The starting design was an antibody Fv modelled against a bacterial histidine triad nucleotide-binding protein, with its heavy chain (HC) and light chain (LC) gathered around a helix near the target's N terminus and the adjoining loops.

Target sequence: MSEITVFHKILAGEIPADKVYEDERCIVIRDIQPQAPVHLLCIPKEFIRDVSSISQETDPALLGHLLFVASQVARNEGIESSGYRLIFNCGEDSGQEVPYLHLHIIGGKKLPSLG

Starting design: VH: QVQLVQSGAEVKKPGSSVKVSCKASGYTFSTSSISWVRQAPGQGLEYLGYILINFGLTNYNDKFKGRVTITADKSTSTAYMELSSLRSEDTAVYYCARSVADDEDGALAVWGQGTMVTVSS VL: DVVMTQSPLSLPVTLGQPASISCRSSQSVDPNNGDNLLYWFQQRPGQSPRRLIYKISNRDSGVPDRFSGSGSGTDFTLKISRVEAEDVGVYYCMQSNLYGYTFGQGTKLEIK

Predicted complex (target, then binder):
């Protein structure tokens, strides 16, 4: 049973990605199939499977850091004023395809209604 | 500057095990992968497995039926490949290779010098 | 299980002439699917393999521009526009996916 995901391989340098930000705790990459003019993924360097797997053992400072980085990258991409959506998909109904926590940063156009 | 230095040649008897080391230098070991590839005399390249070091996650070629174990020691920046239940057809040069997480990302970017393992009775 | 098939397996070439090596995968390689990648390696006599091309067509640093990779789907090609003496060796394609790596059989390039 393989737990290896595309994000594991990106973080280990096995798969190239267009990195727009990197620090000790996370990277931000461009989605290769963007759903909007700006579509980025913020990915923690520490493995978390999904939102449902967050527990007392998870460092909440890491989660806050992902949101902070997303806000900074959204500003650098020029979508701060126009607005953007931050999305964690969790589970099949959300359309989560990769079981490695990643934060979508989506903007640069009028986004469809929630739901 | 980036180097992968492997342990020396080994002569082994059938049924025994061999453990080859791969010492990395010149880069951050923990944020990369180490892969193992072998080449029997006069033959092509054959994948054995890899380890994603930061995660401790491994992938193995099913052909070896659980005979391969790949590990890494972050404190010494050294990866290991152990092949058990050796047969004469396991005689080969064993290479380690690393990924690169920069502008030239991808698998098997930098290779060690190879370790000859000879299996004979 | 991925199978990579190279042709030709032996390629005698006159110095200064072009060479072309074909690689066919049993599974499609999609550059828009980041978990399915195609690489080319060179192994000169007595040396470790050296990566030449990553992600179908990107040359590694230090690789001469006479080497180019192309292709899509299941069919890929490595071309050498003008073969030089130092190009003698064996060339391998490789497909990478989440489940591991698969090499082609190799193509031995020789000067005739």
């Amino acid at each position: 049973m393989s737990e290896i995901t595309v994000f594991h391989k990106i973080l280990a340098g096995e798969i190239p990605a267009d990195k727009v930000y990197e620090d000790e705790r996370c990277i931000v990459i461009r989605d290769i199939q963007p759903q909007a003019p700006v579509h980025l993924l913020c990915i923690p360097k520490e493995f978390i499977r999904d939102v449902s797997s967050i527990s007392q053992e998870t460092d909440p400072a890491l989660l806050g850091h992902l949101l902070f980085v997303a806000s900074q990258v959204a500003r650098n991409e020029g979508i701060e004023s126009s607005g953007y959506r931050l999305i964690f998909n969790c589970g099949e109904d959300s359309g989560q395809e990769v079981p490695y926590l990643h934060l979508h940063i989506i903007g640069g156009k009028k986004l469809p209604s929630l739901g | 500057q980036v180097q992968l230095v492997q342990s020396g040649a080994e002569v082994k008897k059938p049924g025994s095990s061999v453990k080859v080391s791969c010492k990395a230098s010149g880069y951050t070991f923990s944020t990369s992968s180490i892969s193992w590839v072998r080449q029997a005399p006069g033959q092509g390249l054959e994948y054995l497995g890899y380890i994603l070091i930061n995660f401790g996650l491994t992938n193995y070629n099913d052909k070896f039926k659980g005979r391969v174990t790949i590990t890494a020691d972050k404190s010494t920046s050294t990866a290991y490949m152990e092949l058990s239940s050796l047969r004469s057809e396991d005689t080969a040069v064993y290479y380690c290779a690393r990924s690169v997480a920069d502008d030239e990302d991808g698998a098997l970017a930098v290779w060690g010098q190879g370790t000859m393992v000879t299996v004979s009775s | 299980d991925v199978v990579m098939t190279q042709s030709p397996l032996s390629l005698p070439v006159t110095l200064g002439q072009p060479a072309s090596i074909s690689c066919r995968s049993s599974q499609s390689v999609d550059p828009n699917n980041g978990d399915n990648l195609l690489y080319w390696f060179q192994q000169r006599p007595g040396q470790s393999p050296r990566r030449l091309i990553y992600k179908i067509s990107n040359r590694d640093s230090g690789v001469p521009d006479r080497f180019s990779g192309s292709g899509s789907g299941t069919d890929f090609t490595l071309k050498i526009s003008r073969v030089e003496a130092e190009d003698v060796g064996v060339y391998y394609c490789m497909q990478s996916n989440l489940y591991g790596y698969t090499f082609g059989q190799g193509t031995k390039l020789e000067i005739k």

Numbering is sequential along each chain, and antibody residues carry an HC or LC prefix. In CDR-H2, HC Tyr50, Leu52, Phe55 and Leu57 covered a patch around target Ile4 and His8. HC Ser99 and Gly106 in CDR-H3 hydrogen-bonded to the backbone of target Ala12 and Gly13, respectively. Target Glu14 formed hydrogen bonds with HC Ser33 and LC Tyr101, and CDR-L3 also met target Thr5 and Lys9.

All structures and binding effects described here were calculated and remain to be tested by experiment. Each variant was made from the best design so far, the incumbent, and compared with it.

## Variant 1

HC p.Phe55Tyr added a hydroxyl to a ring that lay against target His8, Leu11, Phe47 and Tyr100. The replacement was predicted to be severely damaging. No reliable pose emerged, but this largely hydrophobic pocket may have lacked either room or a hydrogen-bond partner for the hydroxyl.

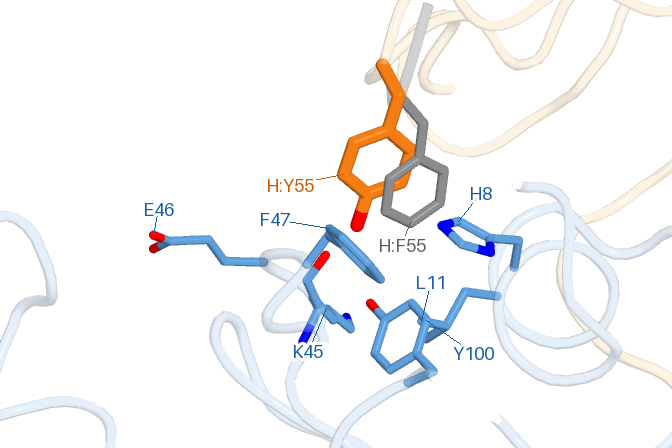
HC p.Phe55Tyr is overlaid on the earlier pose, with the old side chain gray, the new one orange, and target His8, Leu11, Lys45, Glu46, Phe47 and Tyr100 blue. Here and below, any dashes link polar atoms that lie close in one sampled model; only those that persist from model to model count as bonds in the text.

## Variant 2

HC p.Gly106Ala/LC p.Leu98Val altered the glycine bonded to the backbone of target Gly13 and the leucine resting on target Thr5. The modelled interface deteriorated sharply, and the antibody could not be placed with confidence. A methyl group may have obstructed the close approach of the backbones, although the two replacements were not separated.

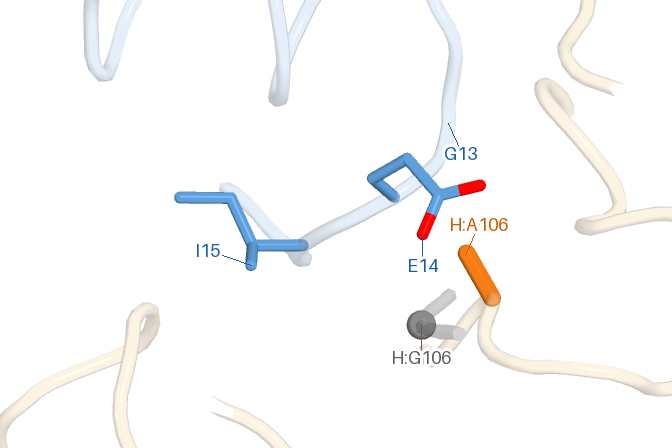
HC p.Gly106Ala is shown beside target Gly13, Glu14 and Ile15.

## Variant 3

HC p.Gly56Asp/p.Asp103Lys changed positions in CDR-H2 and CDR-H3 that had no consistent contact with the target. The pair was predicted to be advantageous and was carried forward. Neither new residue engaged the target steadily, and LC Leu98 lost its packing against target Thr5, so the contacts did not explain the gain.

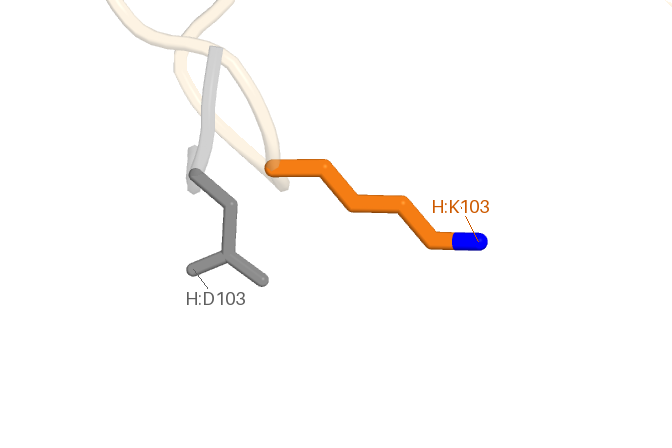
HC p.Asp103Lys is shown with no target residue near enough to draw.

## Variant 4

HC p.Asn54Asp/p.Phe55Ser/p.Gly106Val/LC p.Leu98His replaced both the pocket phenylalanine and the glycine bonded to target Gly13. HC Asn54 had grazed target Lys45, and LC Leu98 had lain against target Lys9. The combination was predicted to be highly damaging and gave no dependable pose. An emptied pocket and a crowded backbone contact were plausible causes, in line with variants 1 and 2.

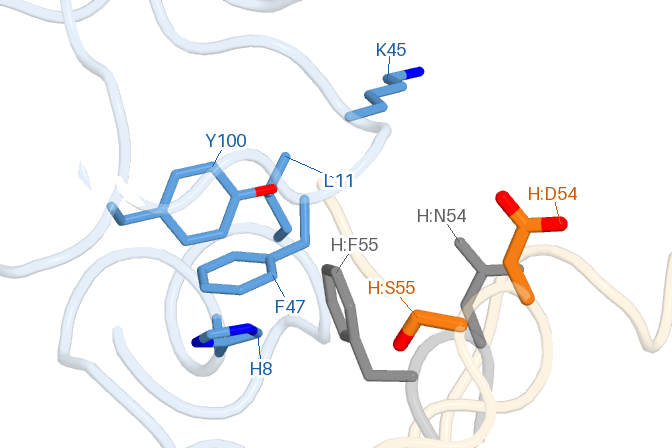
HC p.Asn54Asp/p.Phe55Ser is shown with target His8, Leu11, Lys45, Phe47 and Tyr100.

## Variant 5

HC p.Asp105Gly removed a CDR-H3 side chain that only brushed target Pro16. The modelled interface improved, making this variant the incumbent. The glycine lightly touched target Gly13 and Pro16, while LC Leu98 gained packing against target Val6. Removing an unpaired carboxylate, or adding flexibility beside HC Gly106, may have helped the loop settle.

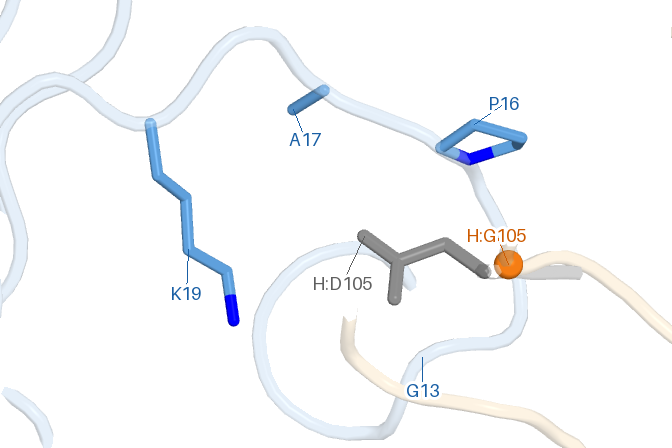
HC p.Asp105Gly is shown near target Gly13, Pro16, Ala17 and Lys19.

## Variant 6

In HC p.Ser35Ala/p.Tyr50Arg, the original serine had just reached target Glu14 and the tyrosine had packed against target Ile4. These replacements were predicted to be damaging. The alanine made no steady contact, and the arginine formed a salt bridge with target Glu14 but sat close to target Lys9, which lost its packing with LC Leu98. Charge repulsion and loss of the aromatic ring probably outweighed the new ion pair.

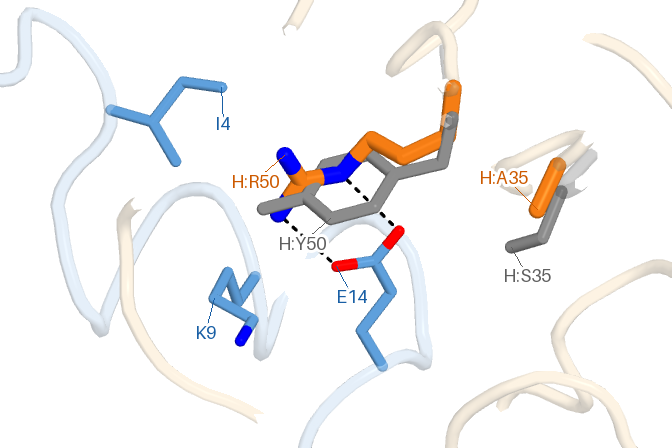
HC p.Ser35Ala/p.Tyr50Arg is shown with target Ile4, Lys9 and Glu14.

## Variant 7

LC p.Asn33Asp/p.Gly34Pro changed neighbouring CDR-L1 residues that both skimmed target Ile32, with the glycine also grazing target Ile15. The modelled interface improved, and both replacements were retained. LC Pro34 packed against target Val6 and Ile32, whereas LC Asp33 had no lasting contact. Target Lys9 gained a salt bridge with LC Asp35 and a hydrogen bond with HC Tyr50, as LC Leu98 lost its packing on target Val6 and Lys9. Proline may have supplied nonpolar surface and stiffened the loop, but its contribution was not isolated.

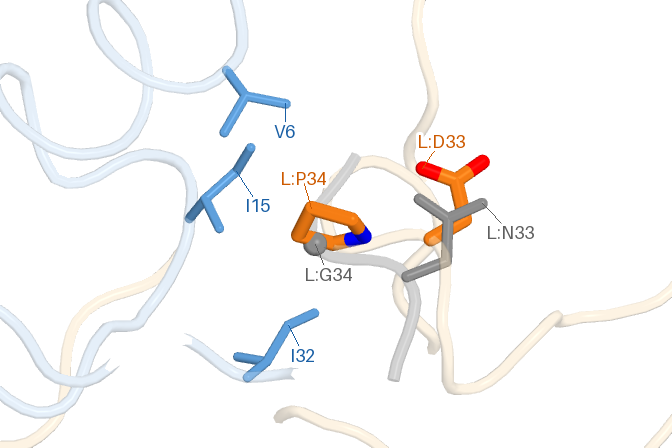
LC p.Asn33Asp/p.Gly34Pro is shown beside target Val6, Ile15 and Ile32.

## Variant 8

LC p.Asp35Glu/p.Tyr101Asp lengthened the aspartate that paired with target Lys9 and touched target Ile15, and removed the tyrosine bonded to target Glu14. Here the modelled interface deteriorated. LC Glu35 packed against target Val6 instead, LC Asp101 made no steady contact, and HC Tyr50 exchanged its bond to target Lys9 for packing on target Ile4. A likely cost was the replacement of a hydrogen-bond donor to target Glu14 with a short acidic side chain.

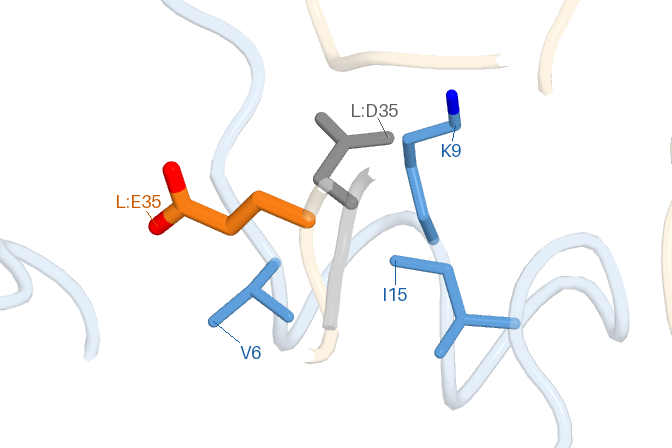
LC p.Asp35Glu is shown with target Val6, Lys9 and Ile15.

## Variant 9

HC p.Val100Phe/p.Ala101Ile/LC p.Asp35Val/p.Leu98Tyr again altered the salt-bridging aspartate. HC Val100 and LC Leu98 had made glancing contact with target Gly13 and Lys9, respectively, and the HC Ala101 backbone had bonded to target Lys19. The set was predicted to be damaging.

HC Ile101 kept the backbone bond and packed against target Gly13, and LC Val35 met target Val6 and Ile15, but both new aromatic rings hardly touched the target. Target Lys9 lost its salt bridge and its bond to HC Tyr50. The added bulk apparently offered too little in return.

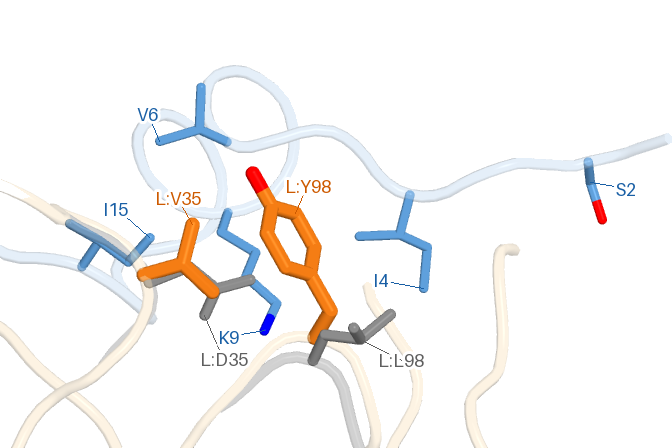
LC p.Asp35Val/p.Leu98Tyr is shown with target Ser2, Ile4, Val6, Lys9 and Ile15.

## Variant 10

HC p.Tyr50Phe/p.Phe55Leu/p.Gly106Tyr/LC p.Tyr54Leu replaced, in order, a hydrogen-bond partner of target Lys9, the pocket ring, the backbone partner of target Gly13 and a framework residue grazing target Pro16. The modelled interface deteriorated greatly, and the pose shifted.

HC Leu55 touched target His8 and Ala12 but missed the rest of the pocket. HC Phe50 lay on target Ile4 and Lys9, HC Tyr106 lay on target Ile15 and Pro16, and LC Leu54 had no steady partner. Although HC Ala101 took up a backbone bond to target Gly13, HC Ser33 and Ser99 lost their hydrogen bonds to the target. A smaller pocket residue and a bulky replacement for glycine may together have unseated the antibody.

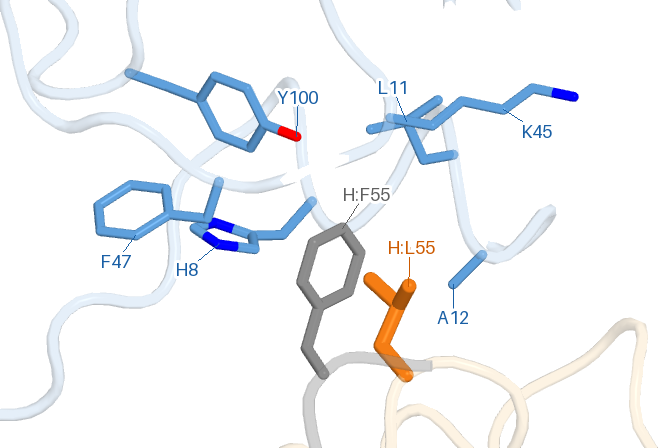
HC p.Phe55Leu is shown with target His8, Leu11, Ala12, Lys45, Phe47 and Tyr100.

## Variant 11

HC p.Asn54Arg/p.Ala101Pro/LC p.Asp35Ser/p.Asp60Leu changed the asparagine bordering target Lys45, the alanine bonded to target Lys19, the aspartate paired with target Lys9 and a CDR-L2 residue without steady contact. This combination was predicted to be advantageous and became the incumbent.

HC Arg54 packed against target Lys45 despite their like charges, HC Pro101 preserved the backbone bond, and LC Leu98 returned to target Thr5. LC Ser35 only brushed target Val6 and Ile15. Target Lys9 again lost its salt bridge and its bond to HC Tyr50, so neither appeared essential. Extra packing or a stiffer CDR-H3 may have helped, but no single replacement could be credited.

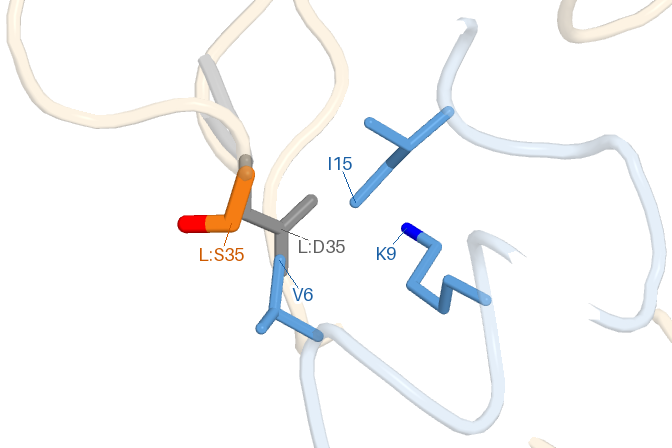
LC p.Asp35Ser is shown near target Val6, Lys9 and Ile15.

## Variant 12

HC p.Ser33Ala/p.Pro101Ala removed a hydroxyl bonded to target Glu14 and reverted the proline whose backbone bonded to target Lys19. The pair was predicted to be tolerated without clear gain, and the incumbent stayed. HC Ala33 retained packing on target Glu14 and a backbone bond to target Ala12, and HC Ala101 still bonded to target Lys19. Both positions therefore seemed to work largely through their backbones.

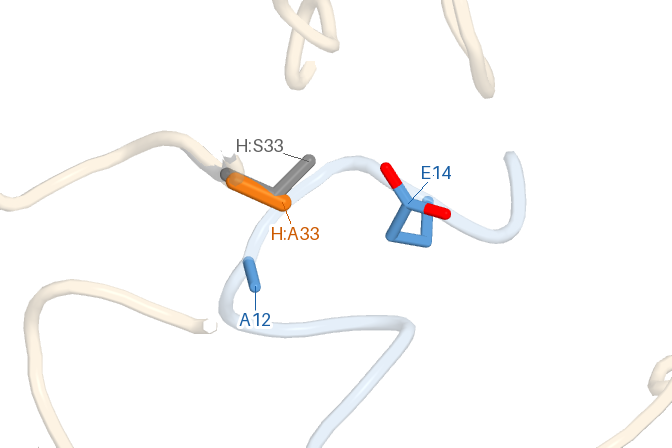
HC p.Ser33Ala is shown beside target Ala12 and Glu14.

## Variant 13

LC p.Ser35Ala/p.Asn97Thr changed the serine skirting target Val6 and Ile15 and the asparagine whose backbone bonded to target Lys9. The modelled interface was essentially unchanged, and the variant was not adopted. The new residues kept those contacts, which probably depended little on either original side chain. Target Lys9 also gained a hydrogen bond with LC Ser96 and packing with LC Leu98, without evident net benefit.

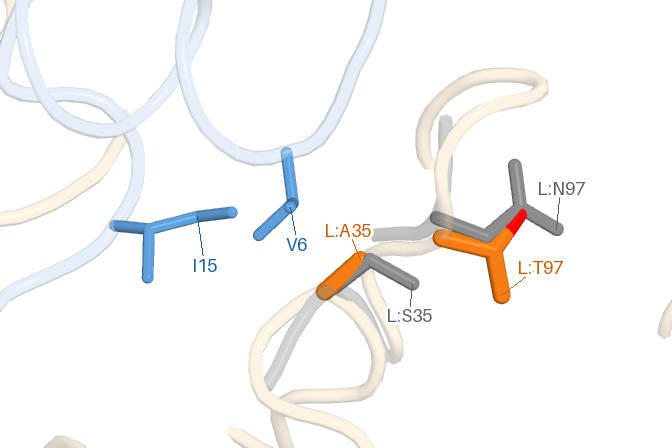
LC p.Ser35Ala/p.Asn97Thr is shown with target Val6 and Ile15.

## Variant 14

HC p.Tyr50Trp/p.Ser99Asp/LC p.Ser35Asn/p.Leu98Val spanned both chains. HC Tyr50 and LC Leu98 had rested on target Ile4 and Thr5, respectively, and LC Ser35 had grazed target Val6 and Ile15. HC Ser99 had bonded to the backbone of target Ala12 while packing on target Gly13 and Glu14. The replacements were predicted to be severely damaging. With no trustworthy pose the cause remained uncertain, though a carboxylate beside target Glu14 and an oversized tryptophan were both candidates.

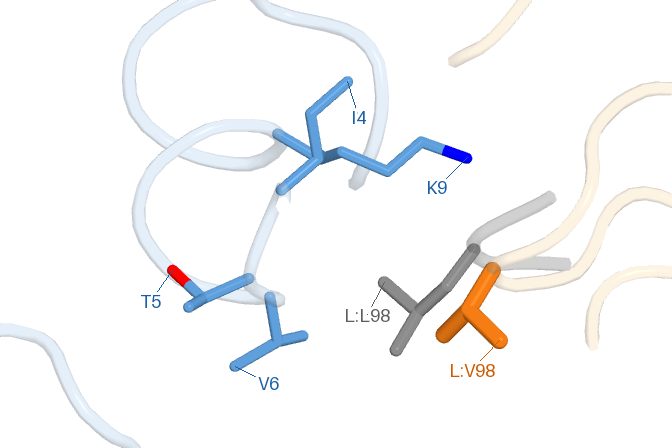
LC p.Leu98Val is overlaid on the earlier pose with target Ile4, Thr5, Val6 and Lys9.

## Variant 15

In HC p.Leu52Gln/LC p.Asn32Tyr/p.Pro34Ile/p.Leu98Asp, every original residue had packed against the target. HC Leu52 had covered target Ile4, His8 and Ala12; LC Asn32, target Gln33; LC Pro34, target Val6 and Ile32; and LC Leu98, target Thr5. The modelled interface deteriorated markedly.

HC Gln52 left target Ile4 and hydrogen-bonded to target Glu14, while LC Ile34 met target Val6 and Ile15. LC Tyr32 had no steady contact, and LC Asp98 scarcely reached target Lys9. The bonds from LC Asn97 to target Lys9 and from LC Tyr101 to target Glu14 disappeared. Reduced nonpolar packing and a disturbed CDR-L3 probably both contributed.

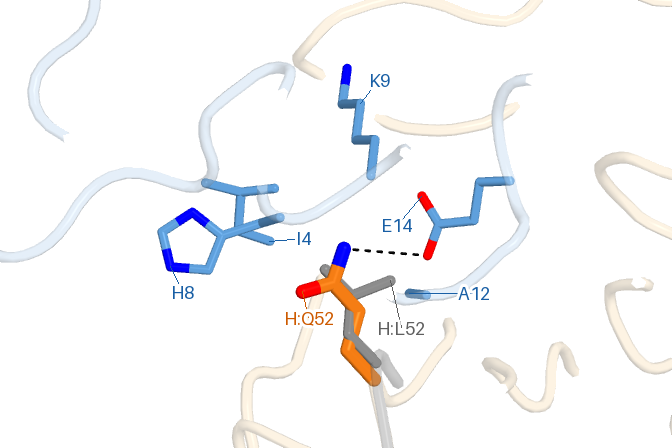
HC p.Leu52Gln is shown with target Ile4, His8, Lys9, Ala12 and Glu14.

## Final design and target preferences

Variant 11 was the best overall, with a confidently modelled interface that was greatly improved over the start. It carried HC p.Asn54Arg/p.Gly56Asp/p.Ala101Pro/p.Asp103Lys/p.Asp105Gly and LC p.Asn33Asp/p.Gly34Pro/p.Asp35Ser/p.Asp60Leu.

Final design: VH: QVQLVQSGAEVKKPGSSVKVSCKASGYTFSTSSISWVRQAPGQGLEYLGYILIRFDLTNYNDKFKGRVTITADKSTSTAYMELSSLRSEDTAVYYCARSVPDKEGGALAVWGQGTMVTVSS VL: DVVMTQSPLSLPVTLGQPASISCRSSQSVDPNDPSNLLYWFQQRPGQSPRRLIYKISNRLSGVPDRFSGSGSGTDFTLKISRVEAEDVGVYYCMQSNLYGYTFGQGTKLEIK

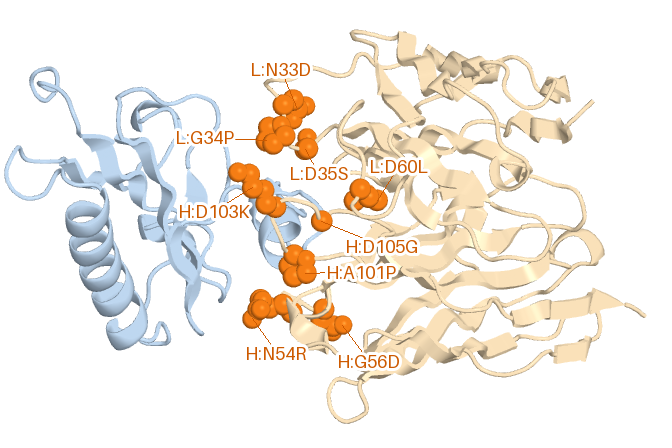
The final complex is shown with the target pale blue, the binder pale orange and the side chains that differ from the start as orange spheres.

The predictions favored a hydrophobic CDR-H2 face, with HC Phe55 against target His8, Leu11, Phe47 and Tyr100, and HC Tyr50, Leu52 and Leu57 around target Ile4. In CDR-H3 they favored glycine at HC 105 and 106, although the latter was changed only in combinations. The best models also kept HC Ser99 bonded to target Ala12, LC Tyr101 bonded to target Glu14, and LC Pro34 against target Val6 and Ile32. Small side chains sufficed at HC 33 and LC 35, and the backbone contacts of HC 101 and LC 97 allowed some variation.

The clearest change to avoid was tyrosine at HC 55. Combined replacements also argued against a smaller residue there, any side chain at HC 106, charge at HC 50, HC 99 or LC 101, and a polar residue at HC 52. Overall, the predictions favored close nonpolar packing and preserved backbone hydrogen bonds over additional salt bridges.